Mutating a nanobody against a Facklamia hominis PTS EIIB protein

The target was the PTS EIIB type-3 domain-containing protein from Facklamia hominis, possibly a single domain of it.

Target sequence: MAKKTIMLACGTGMSTSMLYSKIHKIVENEHLDLEVIACSVAEARQLLEEKTVDVLLLGPQVAYLAKKIQEKLADKNTIVAAINRDDYGLANGRKILEQAQALLSE

Starting nanobody, numbered sequentially rather than by an antibody scheme: QVQLQESGGGLVQAGGSLRLSCAASGSISSLDALGWYRQAPGKQRELVAVIHDGRLIYADSVKGRFTISRDNAKNTVYLQMDSLRPEDTAVYYCNAILLDDTIEEYWGQGTQVTVSS

Predicted complex (target, then binder):
Amino acid sequence: MAKKTIMLACGTGMSTSMLYSKIHKIVENEHLDLEVIACSVAEARQLLEEKTVDVLLLGPQVAYLAKKIQEKLADKNTIVAAINRDDYGLANGRKILEQAQALLSE
Amino acid sequence: QVQLQESGGGLVQAGGSLRLSCAASGSISSLDALGWYRQAPGKQRELVAVIHDGRLIYADSVKGRFTISRDNAKNTVYLQMDSLRPEDTAVYYCNAILLDDTIEEYWGQGTQVTVSS
């Protein structure tokens, strides 16, 4: 199976670096065959043209755009979903990774 | 290109009101999202209110106190802030998003709102 890619787009004016770092550590420590990318929503569109992304998780500040973004990605096999608000607020990297892995299994 | 300019910020007593305006250099009727974010010192920027797909979406902390609206003829979006609290103190940013062949995002420079107790 090709390596799966999870993209986090946490929205405008918010750094995703802490959340990325937590999830990246879990991927490394557990030797998961996953790639994790963190970016702003504006950067996500350009990156999606350059590489295959299997799951795009949106931070709660931009979660309202999920349906429209999914429509714009209709010609790609990218699943778009909003990060659980409580998990995002606690920076719960484990739960957010589990959310993404569940979407990948669908 | 869309340019956004906020105005209407200032100092106000708790319980008071302010109305923020955001003038756009292009038509706001074509934008997929138009709204307001805020950033308090030492905190992450957070959604306050947004107009998307004809719907008004508010952060829980401002529901019932803030009202977002727009005037397409004036290319302006407004945030009416009532029953202000000291925790509403922040720089308020106008934000616009266009979801066409790309994702285009526009920000204003911000306007300070300070609510004294």

All structures and binding effects described here were predicted by computation, not measured.

Trial 1. N95R+D101L changed two residues in the binder's CDR3 loop. The starting design, which served as the baseline, had no reliable predicted pose, so neither Asn95 nor Asp101 had known partners. The pair was disfavored by the calculation. The variant could not be placed with confidence either, leaving no contacts to explain the decline.

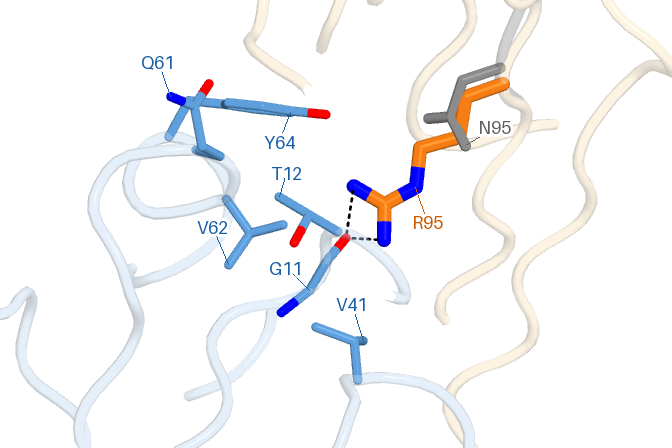
N95R is shown near target Gly11, Thr12, Val41, Gln61, Val62 and Tyr64, with the old side chain gray, the new one orange and target residues blue. These views use one predicted model apiece and draw its polar contacts as dashes; some don't hold up in repeat predictions, and the text doesn't count them.

Trial 2. D101P replaced the same CDR3 aspartate with proline, which restricts the backbone. The calculation rated it about level with the baseline, and it was not kept. The binder's position on the target remained uncertain.

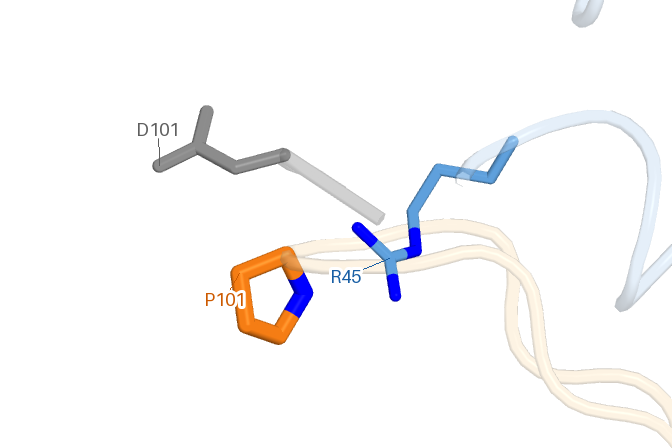
D101P is shown with target Arg45.

Trial 3. I57Y+I103D put an aromatic ring in CDR2 and a negative charge in CDR3, replacing two isoleucines whose contacts were unknown. The variant was inferior by the score. It still lacked a dependable pose, so no structural reason could be given.

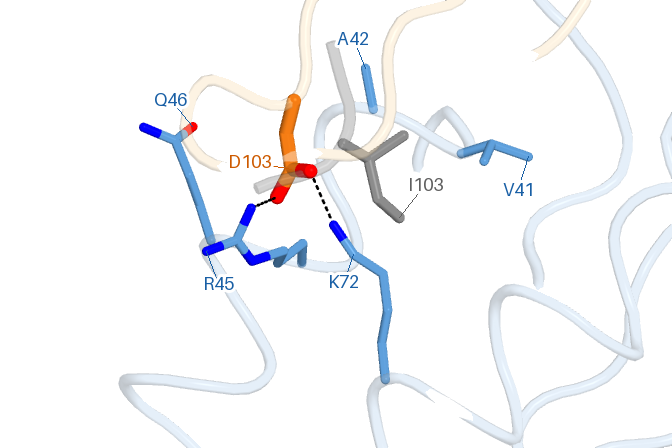
I103D is shown with target Val41, Ala42, Arg45, Gln46 and Lys72.

Trial 4. I97F exchanged CDR3 Ile97, also without assignable contacts, for phenylalanine. The calculation favored it by a large margin, and it became the baseline. The complex now had a credible pose, with Phe97 resting against target Val62 and Leu65. The broad, flat ring probably covered this hydrophobic patch better than a branched isoleucine, anchoring the binder.

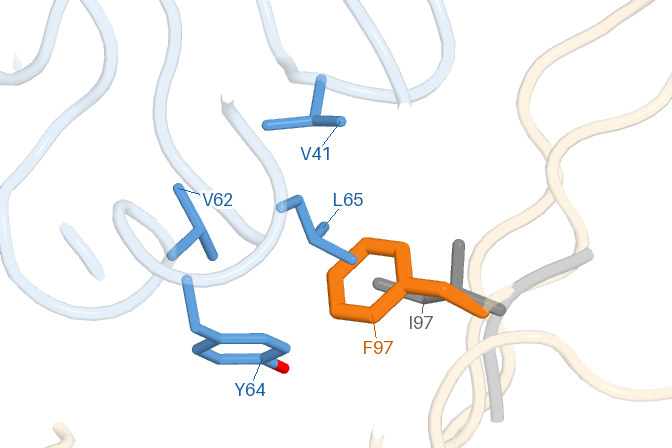
I97F is shown with target Val41, Val62, Tyr64 and Leu65.

Trial 5. F97N+I103S made two CDR3 side chains small and polar. Phe97 had touched target Val62 and Leu65, while Ile103 had lain against target Val41, Ala42 and Arg45. The result was expected to be a much weaker binder. No reliable pose survived, plausibly because asparagine and serine bury little nonpolar surface, although their separate effects could not be told apart.

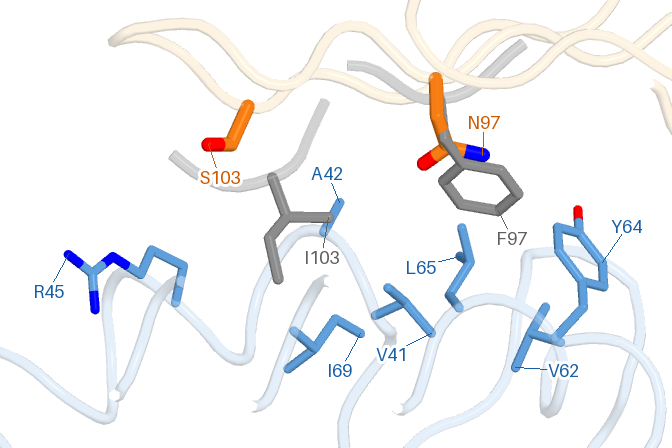
F97N+I103S is laid onto the earlier design's pose, with target Val41, Ala42, Arg45, Val62 and Leu65 among the residues drawn.

Trial 6. E105M replaced a CDR3 glutamate that had touched target Gly11 and Thr12 and hydrogen-bonded to both the backbone and side chain of Thr12. This mutation was disfavored. Met105 contacted target Gly11 and Ala42 but made neither bond, suggesting that this target loop needed a polar partner. In the binder's framework, Tyr37 also lost its contact with target Met14 and its bond to Tyr64, and Gln44 lost its bond to target Tyr88.

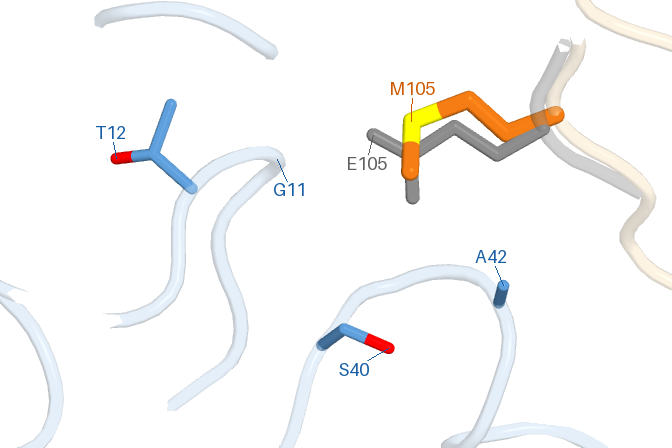
E105M is shown with target Gly11, Thr12, Ser40 and Ala42.

Trial 7. L99S shortened CDR3 Leu99, which had leaned on target Lys68 and made a backbone hydrogen bond to target Lys72. By the score, the variant was far inferior. The pose became uncertain after this one change. Serine retains the same backbone groups, so the likely loss was leucine's nonpolar bulk against the hydrocarbon stem of the lysine.

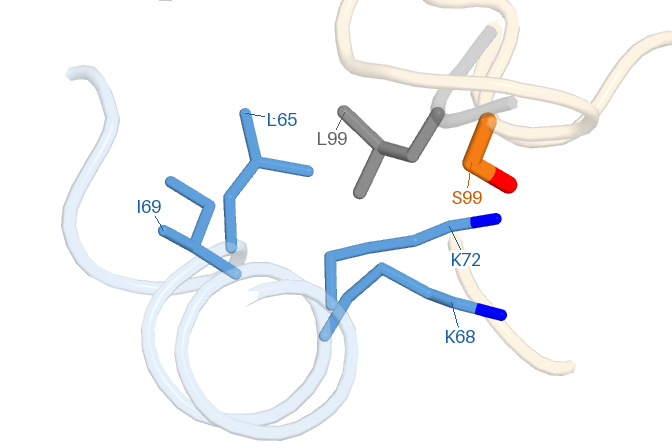
L99S is shown with target Leu65, Lys68, Ile69 and Lys72.

Trial 8. I57L+I103W altered CDR2 Ile57, which had touched target Tyr64, and CDR3 Ile103, which had touched target Val41, Ala42 and Arg45. The pair was expected to give a stronger binder and was carried forward. Leu57 stayed on Tyr64, while Trp103 spread across target Val41, Ala44, Arg45, Leu48, Ile69, Lys72 and Leu73. Filling this largely nonpolar space between helices with an indole ring was a plausible benefit, but neither mutation was tested alone.

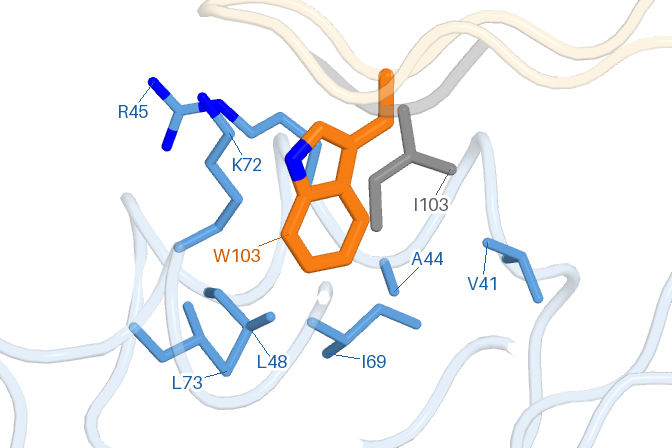
I103W is shown with target Val41, Ala44, Arg45, Leu48, Ile69, Lys72 and Leu73.

Trial 9. F97K+D101P changed binder Phe97, by then in contact with target Val41, Val62 and Leu65, and binder Asp101, whose backbone hydrogen-bonded to target Arg45. The calculation strongly disfavored the combination. The model no longer settled on a pose. A charged lysine would suit that hydrophobic patch poorly, and proline might have distorted the loop. Proline's neutral result in trial 2 did not clear it, since that design had no defined interface to disturb.

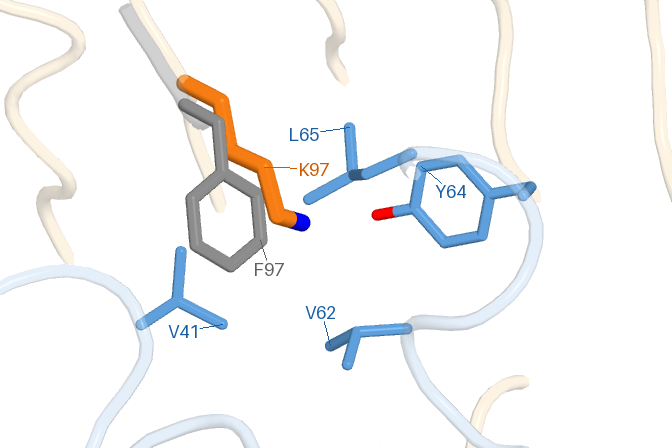
F97K is laid onto the earlier design's pose, with target Val41, Val62, Tyr64 and Leu65.

Trial 10. A33I+L99Q enlarged CDR1 Ala33, which sat against target Tyr64, and put a polar amide in place of Leu99, the binder residue beside target Lys68 and Lys72. A much weaker binder was predicted. Its placement was unreliable. Glutamine may have failed to supply nonpolar packing, as serine apparently had, and isoleucine may have crowded Tyr64.

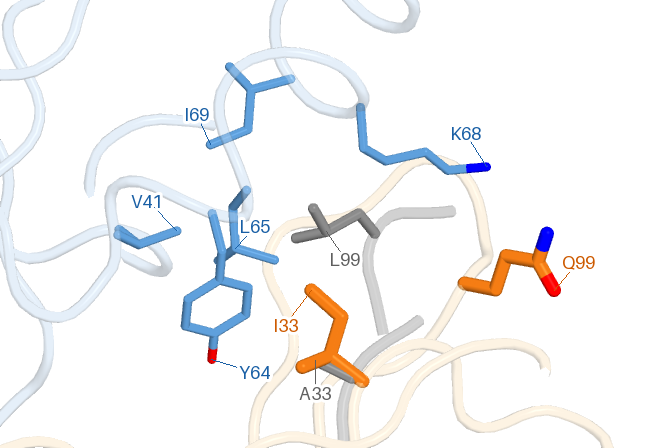
A33I+L99Q is laid onto the earlier design's pose, with target Val41, Tyr64, Leu65, Lys68 and Ile69.

Trial 11. L99W+D101E enlarged two CDR3 residues: Leu99, which touched target Lys68 and bonded to Lys72, and Asp101, which bonded to target Arg45. This design was far inferior by the score. Both backbone hydrogen bonds persisted, and Trp99 lay against both lysines, so the local contacts did not explain the result. However, binder Phe97 left target Val62 and binder Tyr37 lost its bond to target Tyr64, suggesting that the added bulk had shifted the interface.

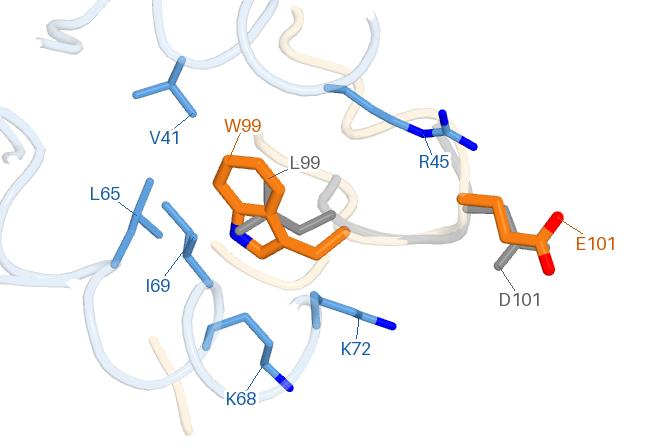
L99W+D101E is shown with target Val41, Arg45, Leu65, Lys68, Ile69 and Lys72.

Trial 12. D32H+V50I replaced CDR1 Asp32, which formed a salt bridge with target Lys68, and CDR2 Val50, which touched target Tyr64. The calculation disfavored the pair. His32 still met Lys68 but without the charge pairing. Ile50 remained on Tyr64, while binder His52 lost its hydrogen bond to that residue's backbone. Either the missing charge or crowding by the larger isoleucine could have been responsible.

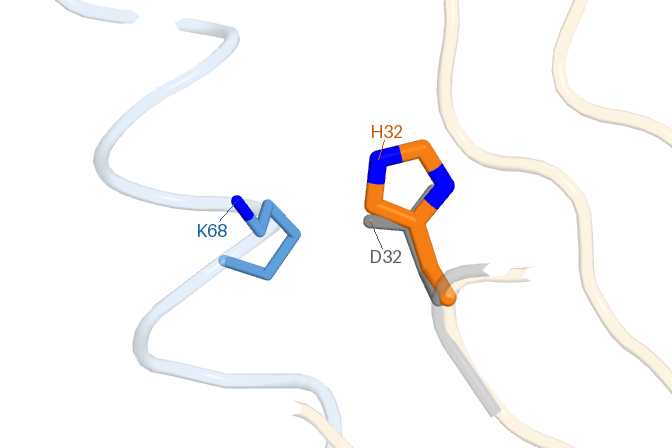
D32H is shown with target Lys68.

Trial 13. H52F+W103I changed CDR2 His52, which lay against target Tyr64 and bonded to its backbone, and returned binder Trp103, spanning the target helices, to isoleucine. The variant was expected to bind much more weakly. Phe52 touched target Tyr64, Leu65 and Lys68, but its ring could not hydrogen-bond, and Ile103 reached only target Val41, Ala42 and Arg45. The binder's Asp32 salt bridge, Tyr37 bond to target Tyr64 and Glu105 bond to the target Thr12 backbone also disappeared. Both mutations probably contributed, in unknown proportions.

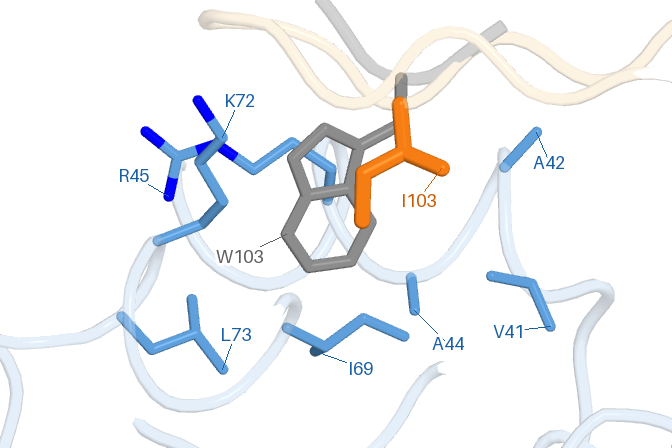
W103I is shown with target Val41, Ala42, Ala44, Arg45, Ile69, Lys72 and Leu73.

Trial 14. D32I+V50L again changed the binder's salt-bridge partner for target Lys68 and its valine beside target Tyr64. The score placed this variant far below the baseline. Ile32 only grazed target Leu65 and Lys68. Although Leu50 touched Tyr64, binder Tyr37, Leu47 and His52 each lost an interaction with it. Binder Asp53 took over the salt bridge and Leu99 gained contact with target Lys72, but these apparently did not offset the disruption around Tyr64.

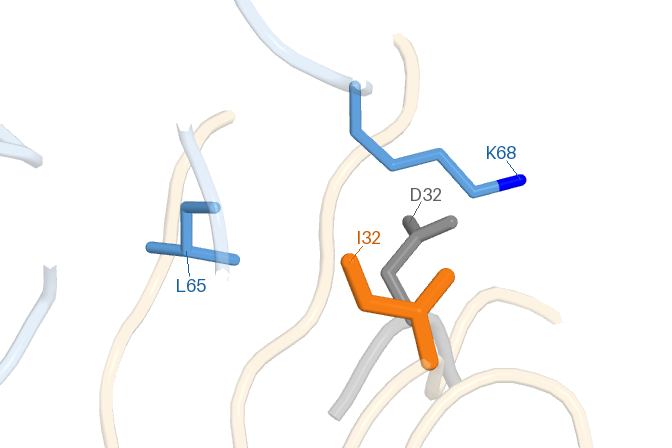
D32I is shown with target Leu65 and Lys68.

Trial 15. D32T+F97W removed the binder's charge facing target Lys68 and enlarged the ring that covered target Val41, Val62 and Leu65. It was heavily disfavored by the calculation. Thr32 touched Lys68 without a salt bridge, and Trp97 kept Val41 and Leu65 but missed Val62. Also lost were the contacts of binder Tyr37 with target Gln61 and binder Trp103 with Val41, and the Leu99 backbone bond to target Lys72. Tryptophan may have been too large here, though the lost charge confounded that reading.

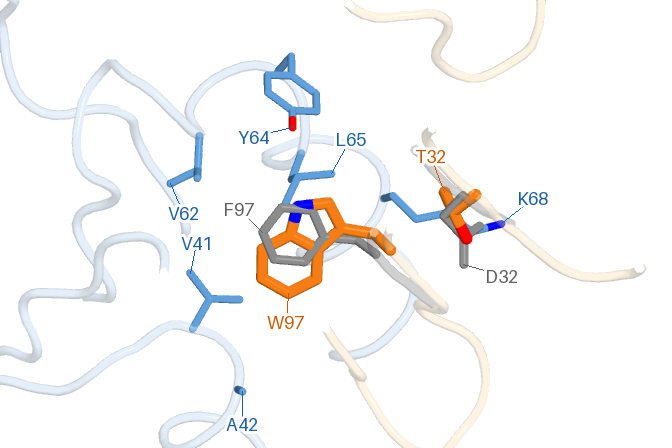
D32T+F97W is shown with target Val41, Ala42, Val62, Tyr64, Leu65 and Lys68.

Trial 16. D32S+L99I changed two binder residues that met target Lys68, Asp32 through charge and Leu99 through packing. A weaker binder was expected from this pair. Ser32 made no lasting contact, whereas Ile99 touched target Leu65, Lys68 and Ile69. Binder Asp100 picked up a salt bridge to Lys68 and a backbone bond to target Lys72, and binder His52 now touched Lys68. Yet His52 and Tyr37 both lost their bonds to target Tyr64, which may have outweighed those gains.

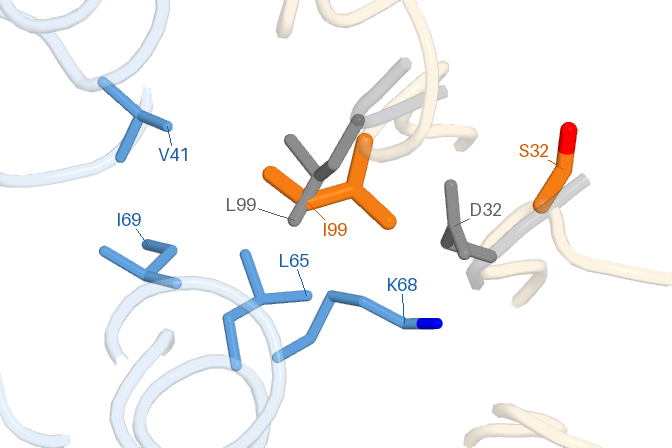
D32S+L99I is shown with target Val41, Leu65, Lys68 and Ile69.

Trial 17. T102Q+E104Y altered CDR3 Thr102, which only brushed target Arg45, and Glu104, which had no persistent target contact. The variant was superior by the score and became the baseline. Gln102 likewise brushed Arg45, and Tyr104 found no stable partner, so the contacts did not account for the gain. An indirect effect on the loop's shape was possible.

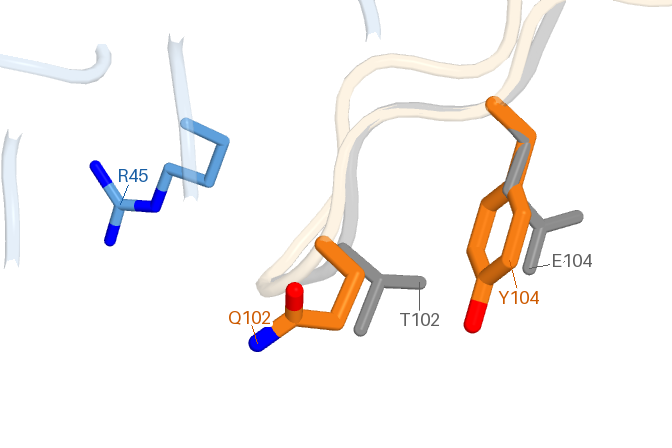
T102Q+E104Y is shown with target Arg45.

Trial 18. E105Y put an aromatic side chain in place of the CDR3 glutamate that touched target Gly11 and hydrogen-bonded to Thr12. The calculation disfavored it by a wide margin. Like methionine, Tyr105 touched target Gly11 and Ala42 and made no bonds to Thr12. Binder Tyr37 again lost its interactions with target Met14 and Tyr64, and the binder's own Arg45 lost its packing against target Gly13. Both single mutations therefore suggested that glutamate helped hold the neighboring framework against the target.

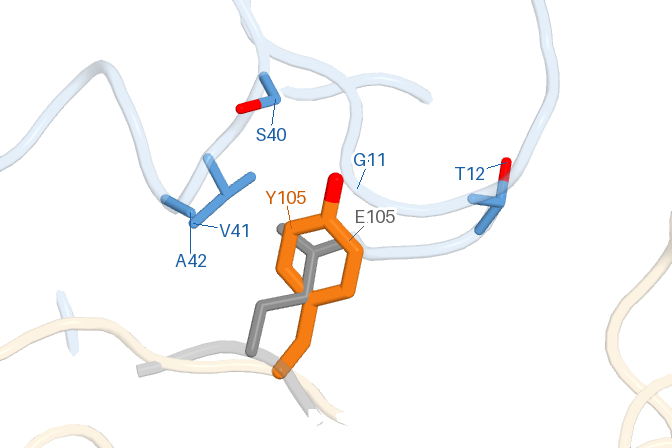
E105Y is shown with target Gly11, Thr12, Ser40, Val41 and Ala42.

The best design came from trial 17 and carried I57L+I97F+T102Q+I103W+E104Y. It had a confidently predicted interface and was expected to be a far stronger binder than the start.

Final sequence: QVQLQESGGGLVQAGGSLRLSCAASGSISSLDALGWYRQAPGKQRELVAVIHDGRLLYADSVKGRFTISRDNAKNTVYLQMDSLRPEDTAVYYCNAFLLDDQWYEYWGQGTQVTVSS

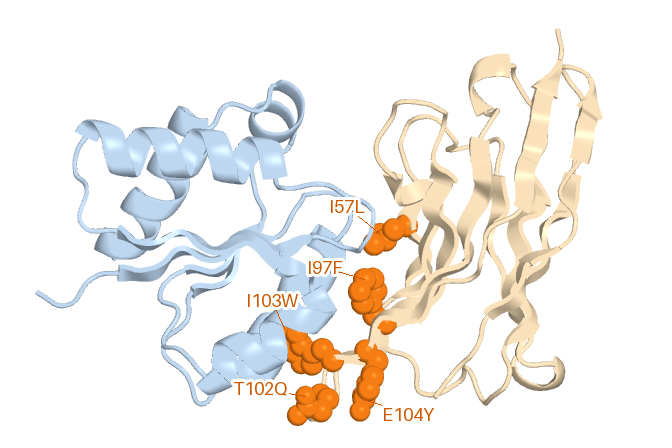
The final complex is shown with the target pale blue, the binder pale orange and the side chains that differ from the start as orange spheres.

For this target, the predictions favored a hydrophobic CDR3 surface flanked by specific polar contacts. The clearest requirement was binder Phe97 against target Val41, Val62 and Leu65. Leucine at binder position 99 suited target Lys68, and Trp103 filled the space toward target Leu48, Ile69 and Leu73, although its support came only from paired mutations. Among polar residues, the predictions favored binder Glu105 bonding to target Thr12 and, less conclusively, Asp32 pairing with target Lys68 and His52 bonding to the target Tyr64 backbone.

Target Tyr64 was surrounded by binder Ala33, Tyr37, Leu47, Val50, His52 and Leu57, and many disfavored variants lost a hydrogen bond to it. Framework residues Tyr37, Gln44, Arg45 and Trp107 of the binder lined the target stretch from Thr12 to Ser15. The predictions argued for preserving both arrangements, and against polar side chains at binder positions 97 and 99 or trading the carboxylates at 32 and 105 for packing. Extra bulk at 33, 50 or 99, or a ring larger than phenylalanine at 97, appeared only in disfavored pairs and called for caution.